# An antibody Fv against a DUF2188 domain-containing protein

The target is a DUF2188 domain-containing protein from Microlunatus soli: MAGRKFHVTQAGQRWQIEVDGVMISEHDTQTGAVSLARQRAQAEVPSEVLVHGADGQIYDTASYSGDRFGHSHSQQPGPNEARRCQG

The starting antibody, numbered sequentially along each chain: VH: QVQLVQSGAEVKKPGASVKLSCKASGFDIRYLILSWVRQAPGQGLEWMGEIDAAYGKINYAQKFQGRVTITADTSTSTAYMELSSLRSEDTAVYYCARAVIYVFDDDDDPEKGFIASWGQGTLVTVSS VL: DIQMTQSPSSLSASVGDKVTITCHASQGIDGGLAWYQQKPGKAPKPLIYAASRLRSGVPSRFSGGGSGADYTLTISSLQPEDFATYYCQQAFNPPYTFGQGTKVEIK

In silico complex, binder last:
């Protein structure tokens, strides 16, 4: 079942959370944006957080469901956090 | 931008109630914070209250507590504001407005109330 | 409730003038301050959020600043289309109160 997608994107020198192409919040840091996006996604399962780098590529994803919420492996996705995708 | 389309002008007698609508065109209001702000003729802006549909959280300005009811219907993507026990001083243009969360630096305690878009306003006239 | 006080209540200025409007909060609001422009018969238009951040499409002659309890809106070179009333609003704690407004009139 497809869940709600929370996109973390860069807008100029700031970051935003988008749902269906609409900005729902703006953040001074990518870390702050990811933190709130994960909080929102965990409250509305099934859901997904997709983190975009400055070039628009998705570097990190997290998927949430009731079954996996208590098991952290599915909540620590991707090498994007370990690879700095700075242009 | 989210477009907010408000219901038409109303004329009411003192003591009546009015229920205004605000439709978020083409977007699911459960991801929006919607505020109601009024402006009496020749006067400034006055914040009345808000609904955070994501969490079902409602805040009212104390001045309106007990007279104002703000609701949302996610199936129609429409917010409502009802004001009861109307008086002539309630004559005003009533705006719905979309607020955007802004979070400073690494603070997880978000700031609210930064209005990003306004509806066109609804004139409510209260007269005998 | 956080009380917001704007100064001046009104002013007259010529095209090309620098205009500064101040907004004082009754307590610190940590940059949770927005500015709006309203022309007669129209809904307010967002100008600045988070004290200094320009909304998309707002001309660069507009700028915001300040911290703590004291904030400013500056128009570096006033244009004829800038005739309007300007409102500050704190977004720190509900109720998210507005200043009383500053009417800017072109001489």

All structures here are modeled, and every effect on binding is a prediction drawn from them, not a measurement.

## Around target Arg14, Glu26 and Arg40

Carrying L:Y49H, the binder is predicted to interact more weakly than the reference, the best design so far, which for now is the starting one. (H: and L: mark the binder's heavy and light chains; unprefixed residues are the target's.) The framework residue L:Tyr49 lies against Glu26 and hydrogen-bonds to it, whereas the shorter histidine only grazes Glu26 and Arg14. Tyrosine's reach probably matters, and a new salt bridge from L:Arg55 to Glu26 does not make up the difference. Replacements carry forward only when a variant beats the reference, so this one is dropped.

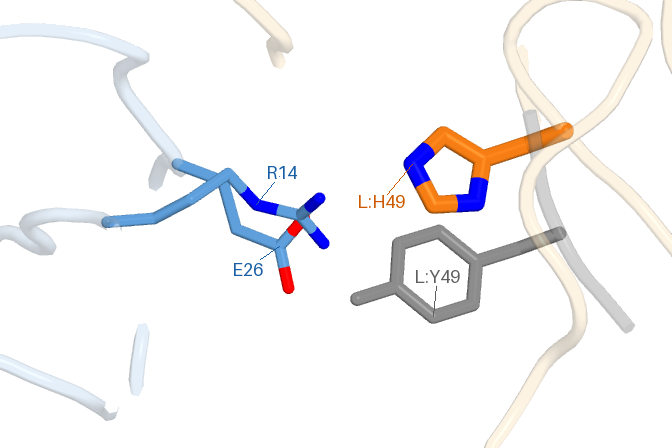
L:Y49H beside Arg14 and Glu26, with the old side chain in gray, the new one in orange and target residues in blue. These views use one predicted model apiece and draw its polar contacts as dashes; the text follows the consensus of the predictions, so the two can differ.

When introduced together into CDR-H3, H:Y102N and H:V103H impair predicted binding. H:Tyr102 rests on Arg14 and Glu26 and hydrogen-bonds to Arg14 and Asp28; asparagine keeps only the Arg14 bond. H:His103 preserves valine's backbone hydrogen bonds to Glu26 and Asp28 and its packing on His27. The visible losses are at H:102, although the pair cannot separate the effects.

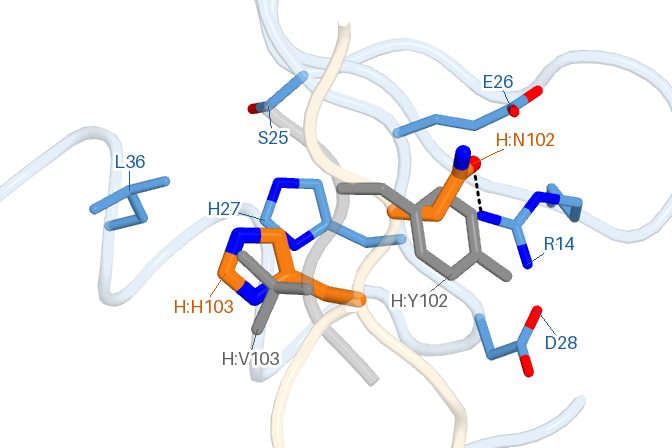
H:V103H and H:Y102N with Arg14, Leu36 and the stretch from Ser25 to Asp28.

Swap in H:Y55F and L:R53F, and the model gives a weaker binder. In CDR-H2, H:Phe55 keeps tyrosine's contact with Arg40 and adds Gln39. In CDR-L2, L:Phe53 still lies against Arg14, without the old pairing of positive charges. Both changes look harmless locally, but H:Tyr102 loses its hydrogen bond to Asp28, which may contribute to the decline.

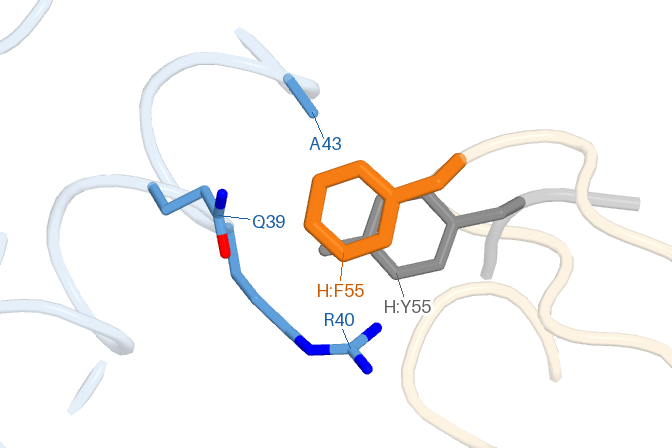
H:Y55F near Gln39, Arg40 and Ala43.

## CDR-H3 and its neighbors along the target strand

Introducing H:F27V and H:D105K leaves the predicted affinity about the same, so the reference stays. In CDR-H1, the smaller H:Val27 holds Val19 and Val22 but lets go of Asp20. H:Lys105 keeps the backbone bond to Asp28, removes a nearby negative charge and packs against Asp28 and Thr29. Meanwhile, H:Asp28 loses its salt bridge to Arg4, so gains and losses may cancel.

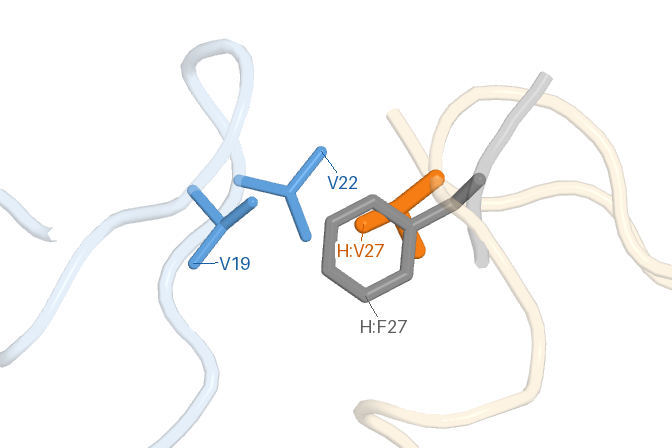
H:F27V beside Val19 and Val22, with the old binder laid onto the new pose.

With H:R98I and H:D105L, computed affinity goes down. H:Arg98 donates a hydrogen bond to the backbone of Met23, which an isoleucine side chain cannot do. H:Leu105 retains the backbone bond to Asp28 and adds packing there and on Thr29. The binder also shifts on the target, and H:Tyr102 loses its bond to Asp28. The missing arginine is a plausible cause, though it is not isolated here.

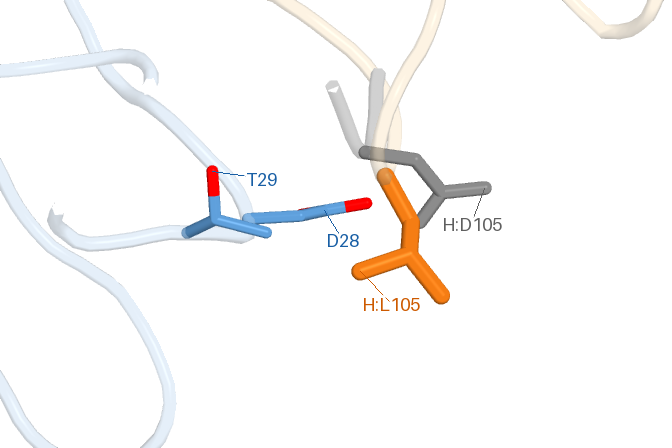
H:D105L next to Asp28 and Thr29.

Carrying H:D105H and L:R53T, the binder forms a weaker modeled interaction than the reference. Histidine keeps the backbone bond to Asp28, and neighboring H:Asp106 gains a hydrogen bond to Thr29. The short L:Thr53, however, no longer makes steady contact with the target. Arginine's packing against Arg14 may be worth having despite their shared charge.

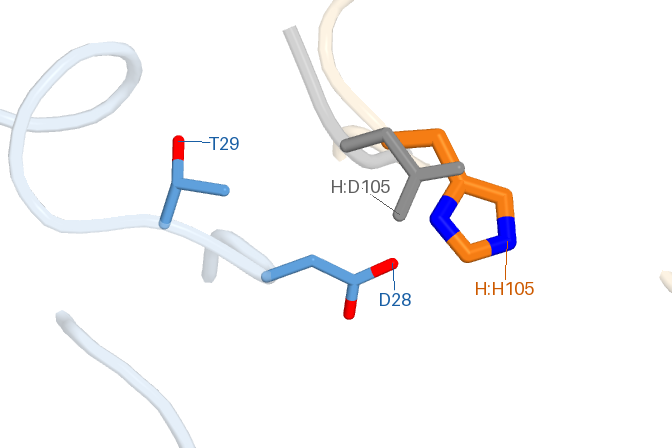
H:D105H next to Asp28 and Thr29.

On its own, H:D105E has essentially no effect on predicted binding and is not kept. Glutamate preserves the backbone bond to Asp28, and its longer side chain now packs against that residue. A main-chain bond is available to many residue types, which may explain the tolerance.

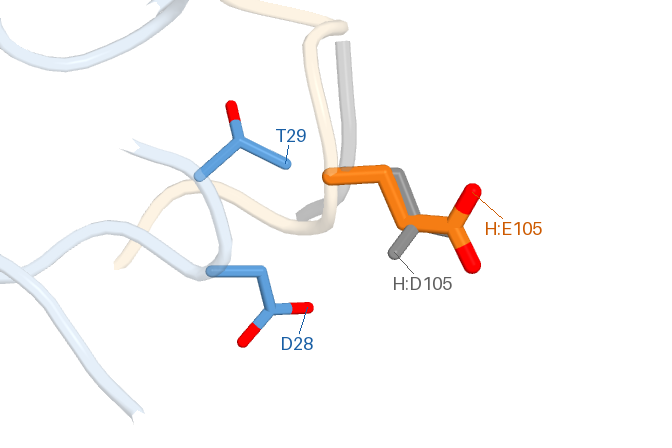
H:D105E alongside Asp28 and Thr29.

Swap in H:R98N alone, and the binder is expected to end up weaker. Asparagine can donate hydrogen bonds but is much shorter than arginine. The bond to the Met23 backbone disappears, no steady contact takes its place, and the pose moves. This single replacement suggests that H:Arg98 helps hold the binder in position.

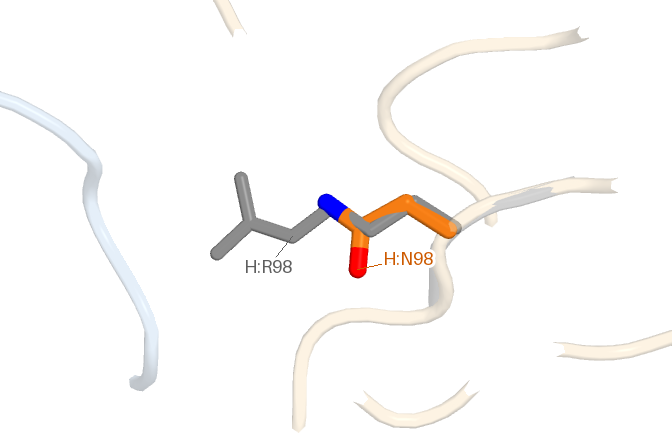
H:R98N, with the old binder laid onto the new pose and no target residue close enough to be drawn.

Introducing H:Y102G decreases the predicted affinity. Tyrosine's hydrogen bonds to Arg14 and Asp28 vanish along with its packing, leaving only a faint contact with Glu26. In this setting the side chain appears useful, although glycine's flexibility could also loosen the loop.

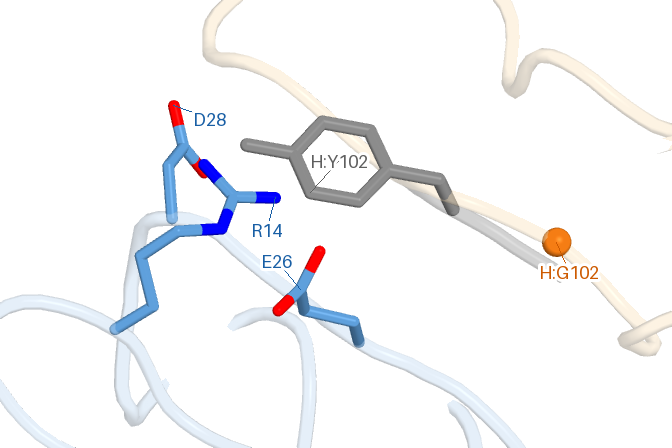
H:Y102G among Arg14, Glu26 and Asp28.

For H:D105N with L:Y49R, the computed affinity falls. Asparagine removes the negative charge near Asp28 and keeps the backbone bond. L:Arg49 exchanges tyrosine's hydrogen bond and packing for a salt bridge to Glu26. The charges look better matched, yet as with L:Y49H, losing the ring's fit against Glu26 may cost more than a salt bridge returns.

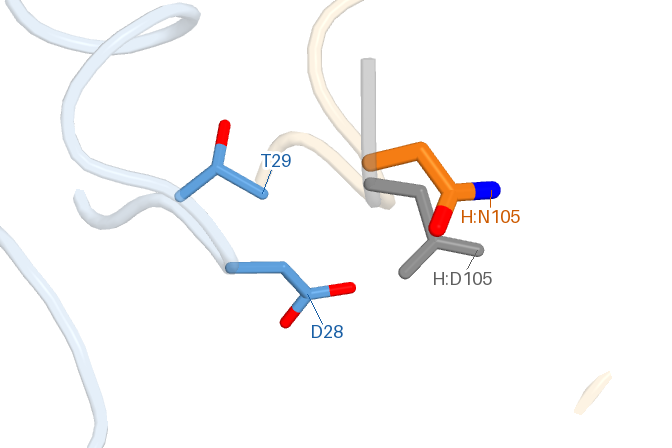
H:D105N close to Asp28 and Thr29.

## CDR-H1 facing Arg4 and Glu44

Carrying H:R30T, the binder is predicted to hold the target more weakly than the reference, still the starting design. H:Arg30 sits near the similarly charged Arg4; threonine removes that pairing but only brushes Glu44. The contacts do not explain the decline, but relieving a possible repulsion is evidently not enough.

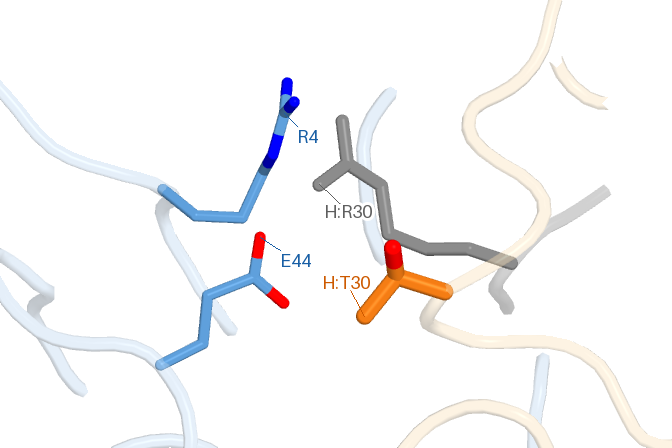
H:R30T near Arg4 and Glu44.

When introduced together, H:R30Q and H:Y31N improve predicted binding, and this variant becomes the reference. Glutamine, neutral like threonine but longer, packs against Glu44. H:Tyr31 hydrogen-bonds to Arg4 and Glu44 and lies against both, plus Phe6 and Val19; asparagine retains only Val19.

The binder settles differently: H:Asp28 packs on Arg4 while approaching the like-charged Glu44, H:Tyr55 reaches Ala43, and H:Tyr102 loses its Asp28 bond. Removing a bulky ring may allow a better overall fit, but neither replacement can be credited alone.

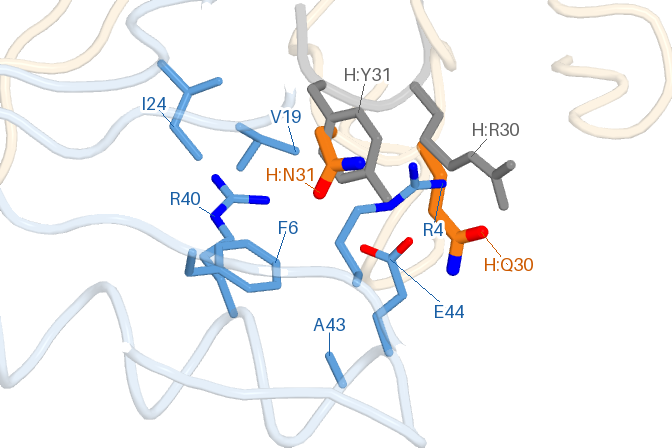
H:Y31N and H:R30Q with surrounding target residues, including Arg4, Phe6, Val19 and Glu44.

Swap in H:N31P, and the model yields a stronger binder, which becomes the reference. Proline keeps the Val19 contact and adds Arg4. The pose shifts again, bringing H:Ala54 onto Glu44 and H:Ile101 onto Arg40, while H:Asp28 moves clear of Glu44. Proline's compact ring restricts the backbone and may hold the loop in a shape that suits this partly nonpolar patch.

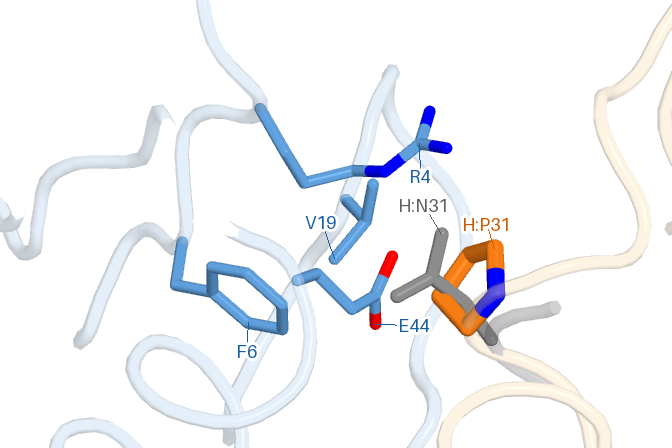
H:N31P among Arg4, Phe6, Val19 and Glu44.

## Across the heavy-chain loops

Introducing H:D28I, H:Y55P and H:V103I lowers the predicted affinity. H:Ile28 touches Arg4 but cannot form aspartate's salt bridge. H:Tyr55, by now bonded to the Gln39 backbone and resting on Ala43, gives way to a proline with no lasting contact. H:Ile103 behaves like valine. Elsewhere, H:Pro31 trades Arg4 for Ile24, and H:Ile101 leaves Arg40. The lost polar contacts are the likelier causes.

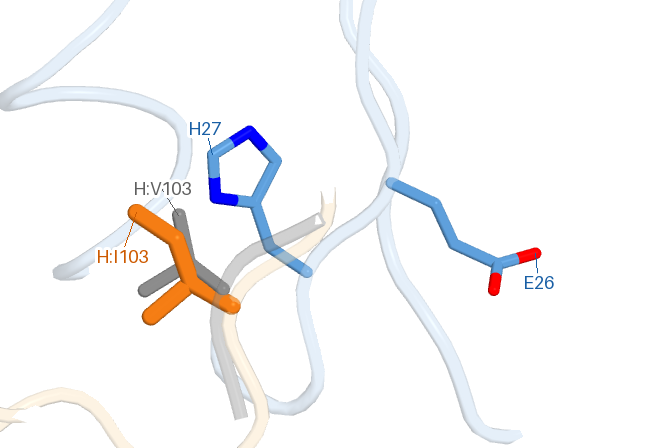
H:V103I beside Glu26 and His27.

With H:L32F, H:R98P and H:F104P, computed affinity drops. H:Phe32 packs on Val22 and Ile24, where leucine only skims Ile24. H:Pro104, like the phenylalanine before it, scarcely meets Asp28. H:Pro98 forfeits the Met23 bond, consistent with the earlier declines at this position. H:Phe27 also leaves Val19 and Asp20, and H:Ile101 leaves Arg40, so any benefit from H:Phe32 could be masked.

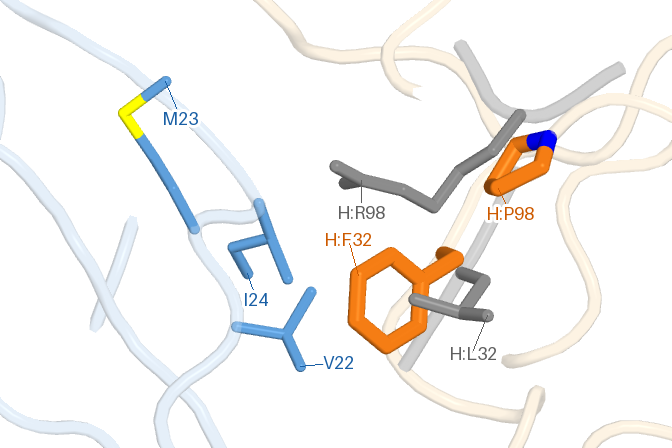
H:L32F and H:R98P along Val22, Met23 and Ile24.

Carrying H:L32M and H:V103T, the binder roughly matches the reference in predicted strength, and neither replacement is kept. Methionine finds no steady partner, but leucine offers little contact to lose. Threonine, shaped much like valine, preserves the backbone bonds and replaces packing on His27 with a hydrogen bond. H:Phe27 again loses Val19 and Asp20, with no evident net cost.

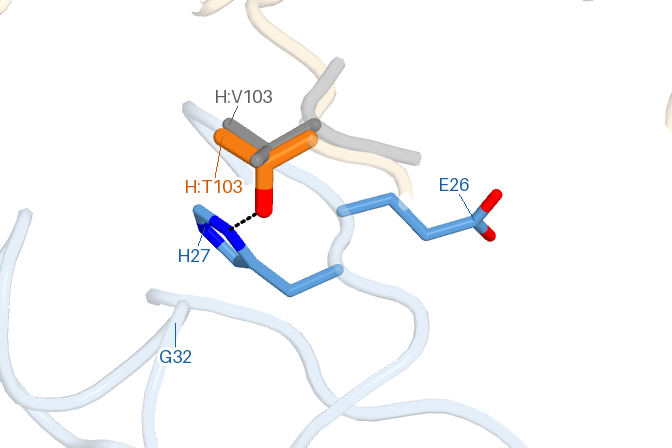
H:V103T near Glu26, His27 and Gly32.

When introduced into the reference, H:Y55D and H:R98Y impair modeled binding. H:Tyr98 maintains the Met23 backbone bond and adds packing on Val22, whereas the short H:Asp55 loses both Gln39 and Ala43. At Arg40, H:Pro31 gains a backbone hydrogen bond and H:Ile101 loses contact. The losses point toward H:55, but tyrosine is not tested alone at H:98 and may share the cost.

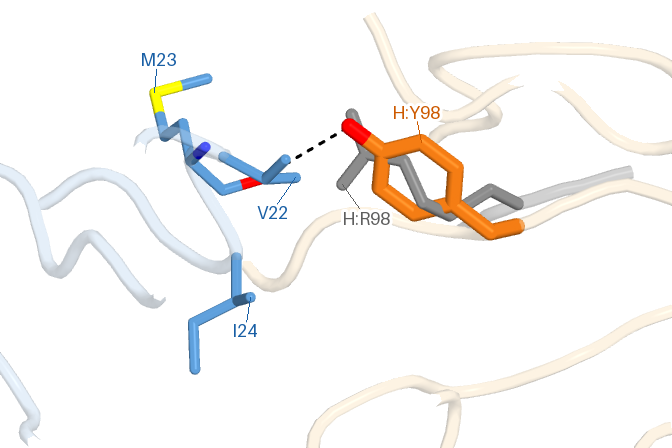
H:R98Y against Val22, Met23 and Ile24.

Swap in H:L32H, H:A99G and H:Y102V, and the binder is predicted to end up stronger; all are carried forward. H:His32 packs on Val22 and Ile24, and H:Gly99 lightly touches Ile24, where alanine has no steady contact. H:Val102 gives up the tyrosine's packing on Glu26 and its bond to Asp28, which this reference had regained. H:Arg98 now lies against Val22, and H:Asp106 bonds to the Gly32 backbone, while H:Phe27 loses Val19 and Asp20 and H:Ile101 loses Arg40.

A closer fit around Val22 and Ile24 may outweigh these losses. Because the replacements arrive together, valine is not shown to be better than tyrosine, only acceptable in this company.

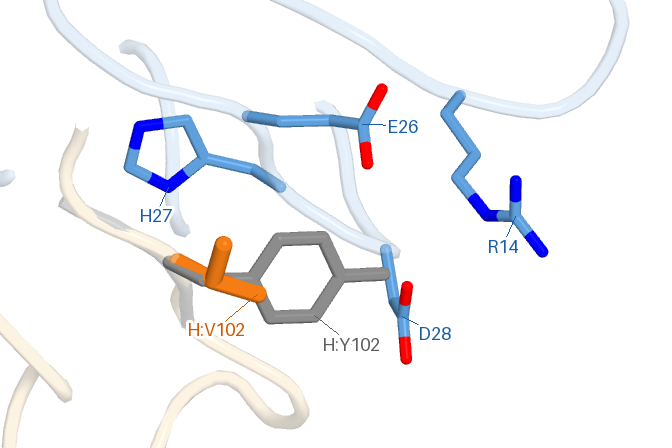
H:Y102V with Arg14, Glu26, His27 and Asp28.

## What the target asks of a binder

That variant is the best overall, with a confidently modeled interface and predicted binding far better than the start. It differs from the start by H:R30Q, H:Y31P, H:L32H, H:A99G and H:Y102V.

Its sequence: VH: QVQLVQSGAEVKKPGASVKLSCKASGFDIQPHILSWVRQAPGQGLEWMGEIDAAYGKINYAQKFQGRVTITADTSTSTAYMELSSLRSEDTAVYYCARGVIVVFDDDDDPEKGFIASWGQGTLVTVSS VL: DIQMTQSPSSLSASVGDKVTITCHASQGIDGGLAWYQQKPGKAPKPLIYAASRLRSGVPSRFSGGGSGADYTLTISSLQPEDFATYYCQQAFNPPYTFGQGTKVEIK

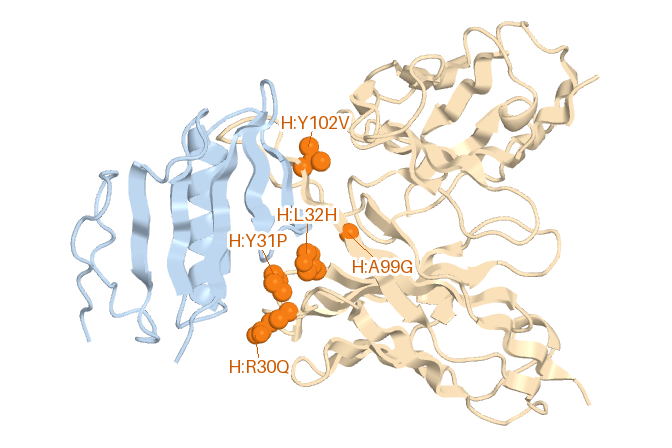
The whole final complex, with the target in pale blue, the binder in pale orange and side chains that differ from the start as orange spheres.

The predictions favor a CDR-H3 that pairs backbone to backbone with the target, through H:Ile101 at Ile24 and Glu26 and through H:Val103 at Glu26 and Asp28. Valine or threonine appears to suit H:103. At H:98 they favor a long donor that reaches the Met23 backbone, and every variant replacing the arginine does worse. Farther along the loop, H:Asp106 hydrogen-bonds to Thr29 and the Gly32 backbone.

In CDR-H1, the favored combination is an acid at H:28 for Arg4, glutamine at H:30, compact proline at H:31, and histidine at H:32 against the nonpolar Val22 and Ile24. Of these, only proline's benefit is isolated. In CDR-H2, H:Asp52 forms a salt bridge with Arg40, and H:Tyr55 offers both a donor for the Gln39 backbone and a ring for Ala43. The light chain is best served by L:Tyr49 on Glu26 and by L:Arg53, which packs on Arg14 and, in the final model, forms salt bridges with Glu26 and Asp28.

The predictions argue against shortening H:Arg98, giving up the tyrosines at L:49 and H:55, or trimming H:Tyr102 to glycine without other changes. They also give little support to replacing a residue merely because a like charge is nearby: no variant at H:105 or L:53 improves on its reference, and threonine at H:30 does worse.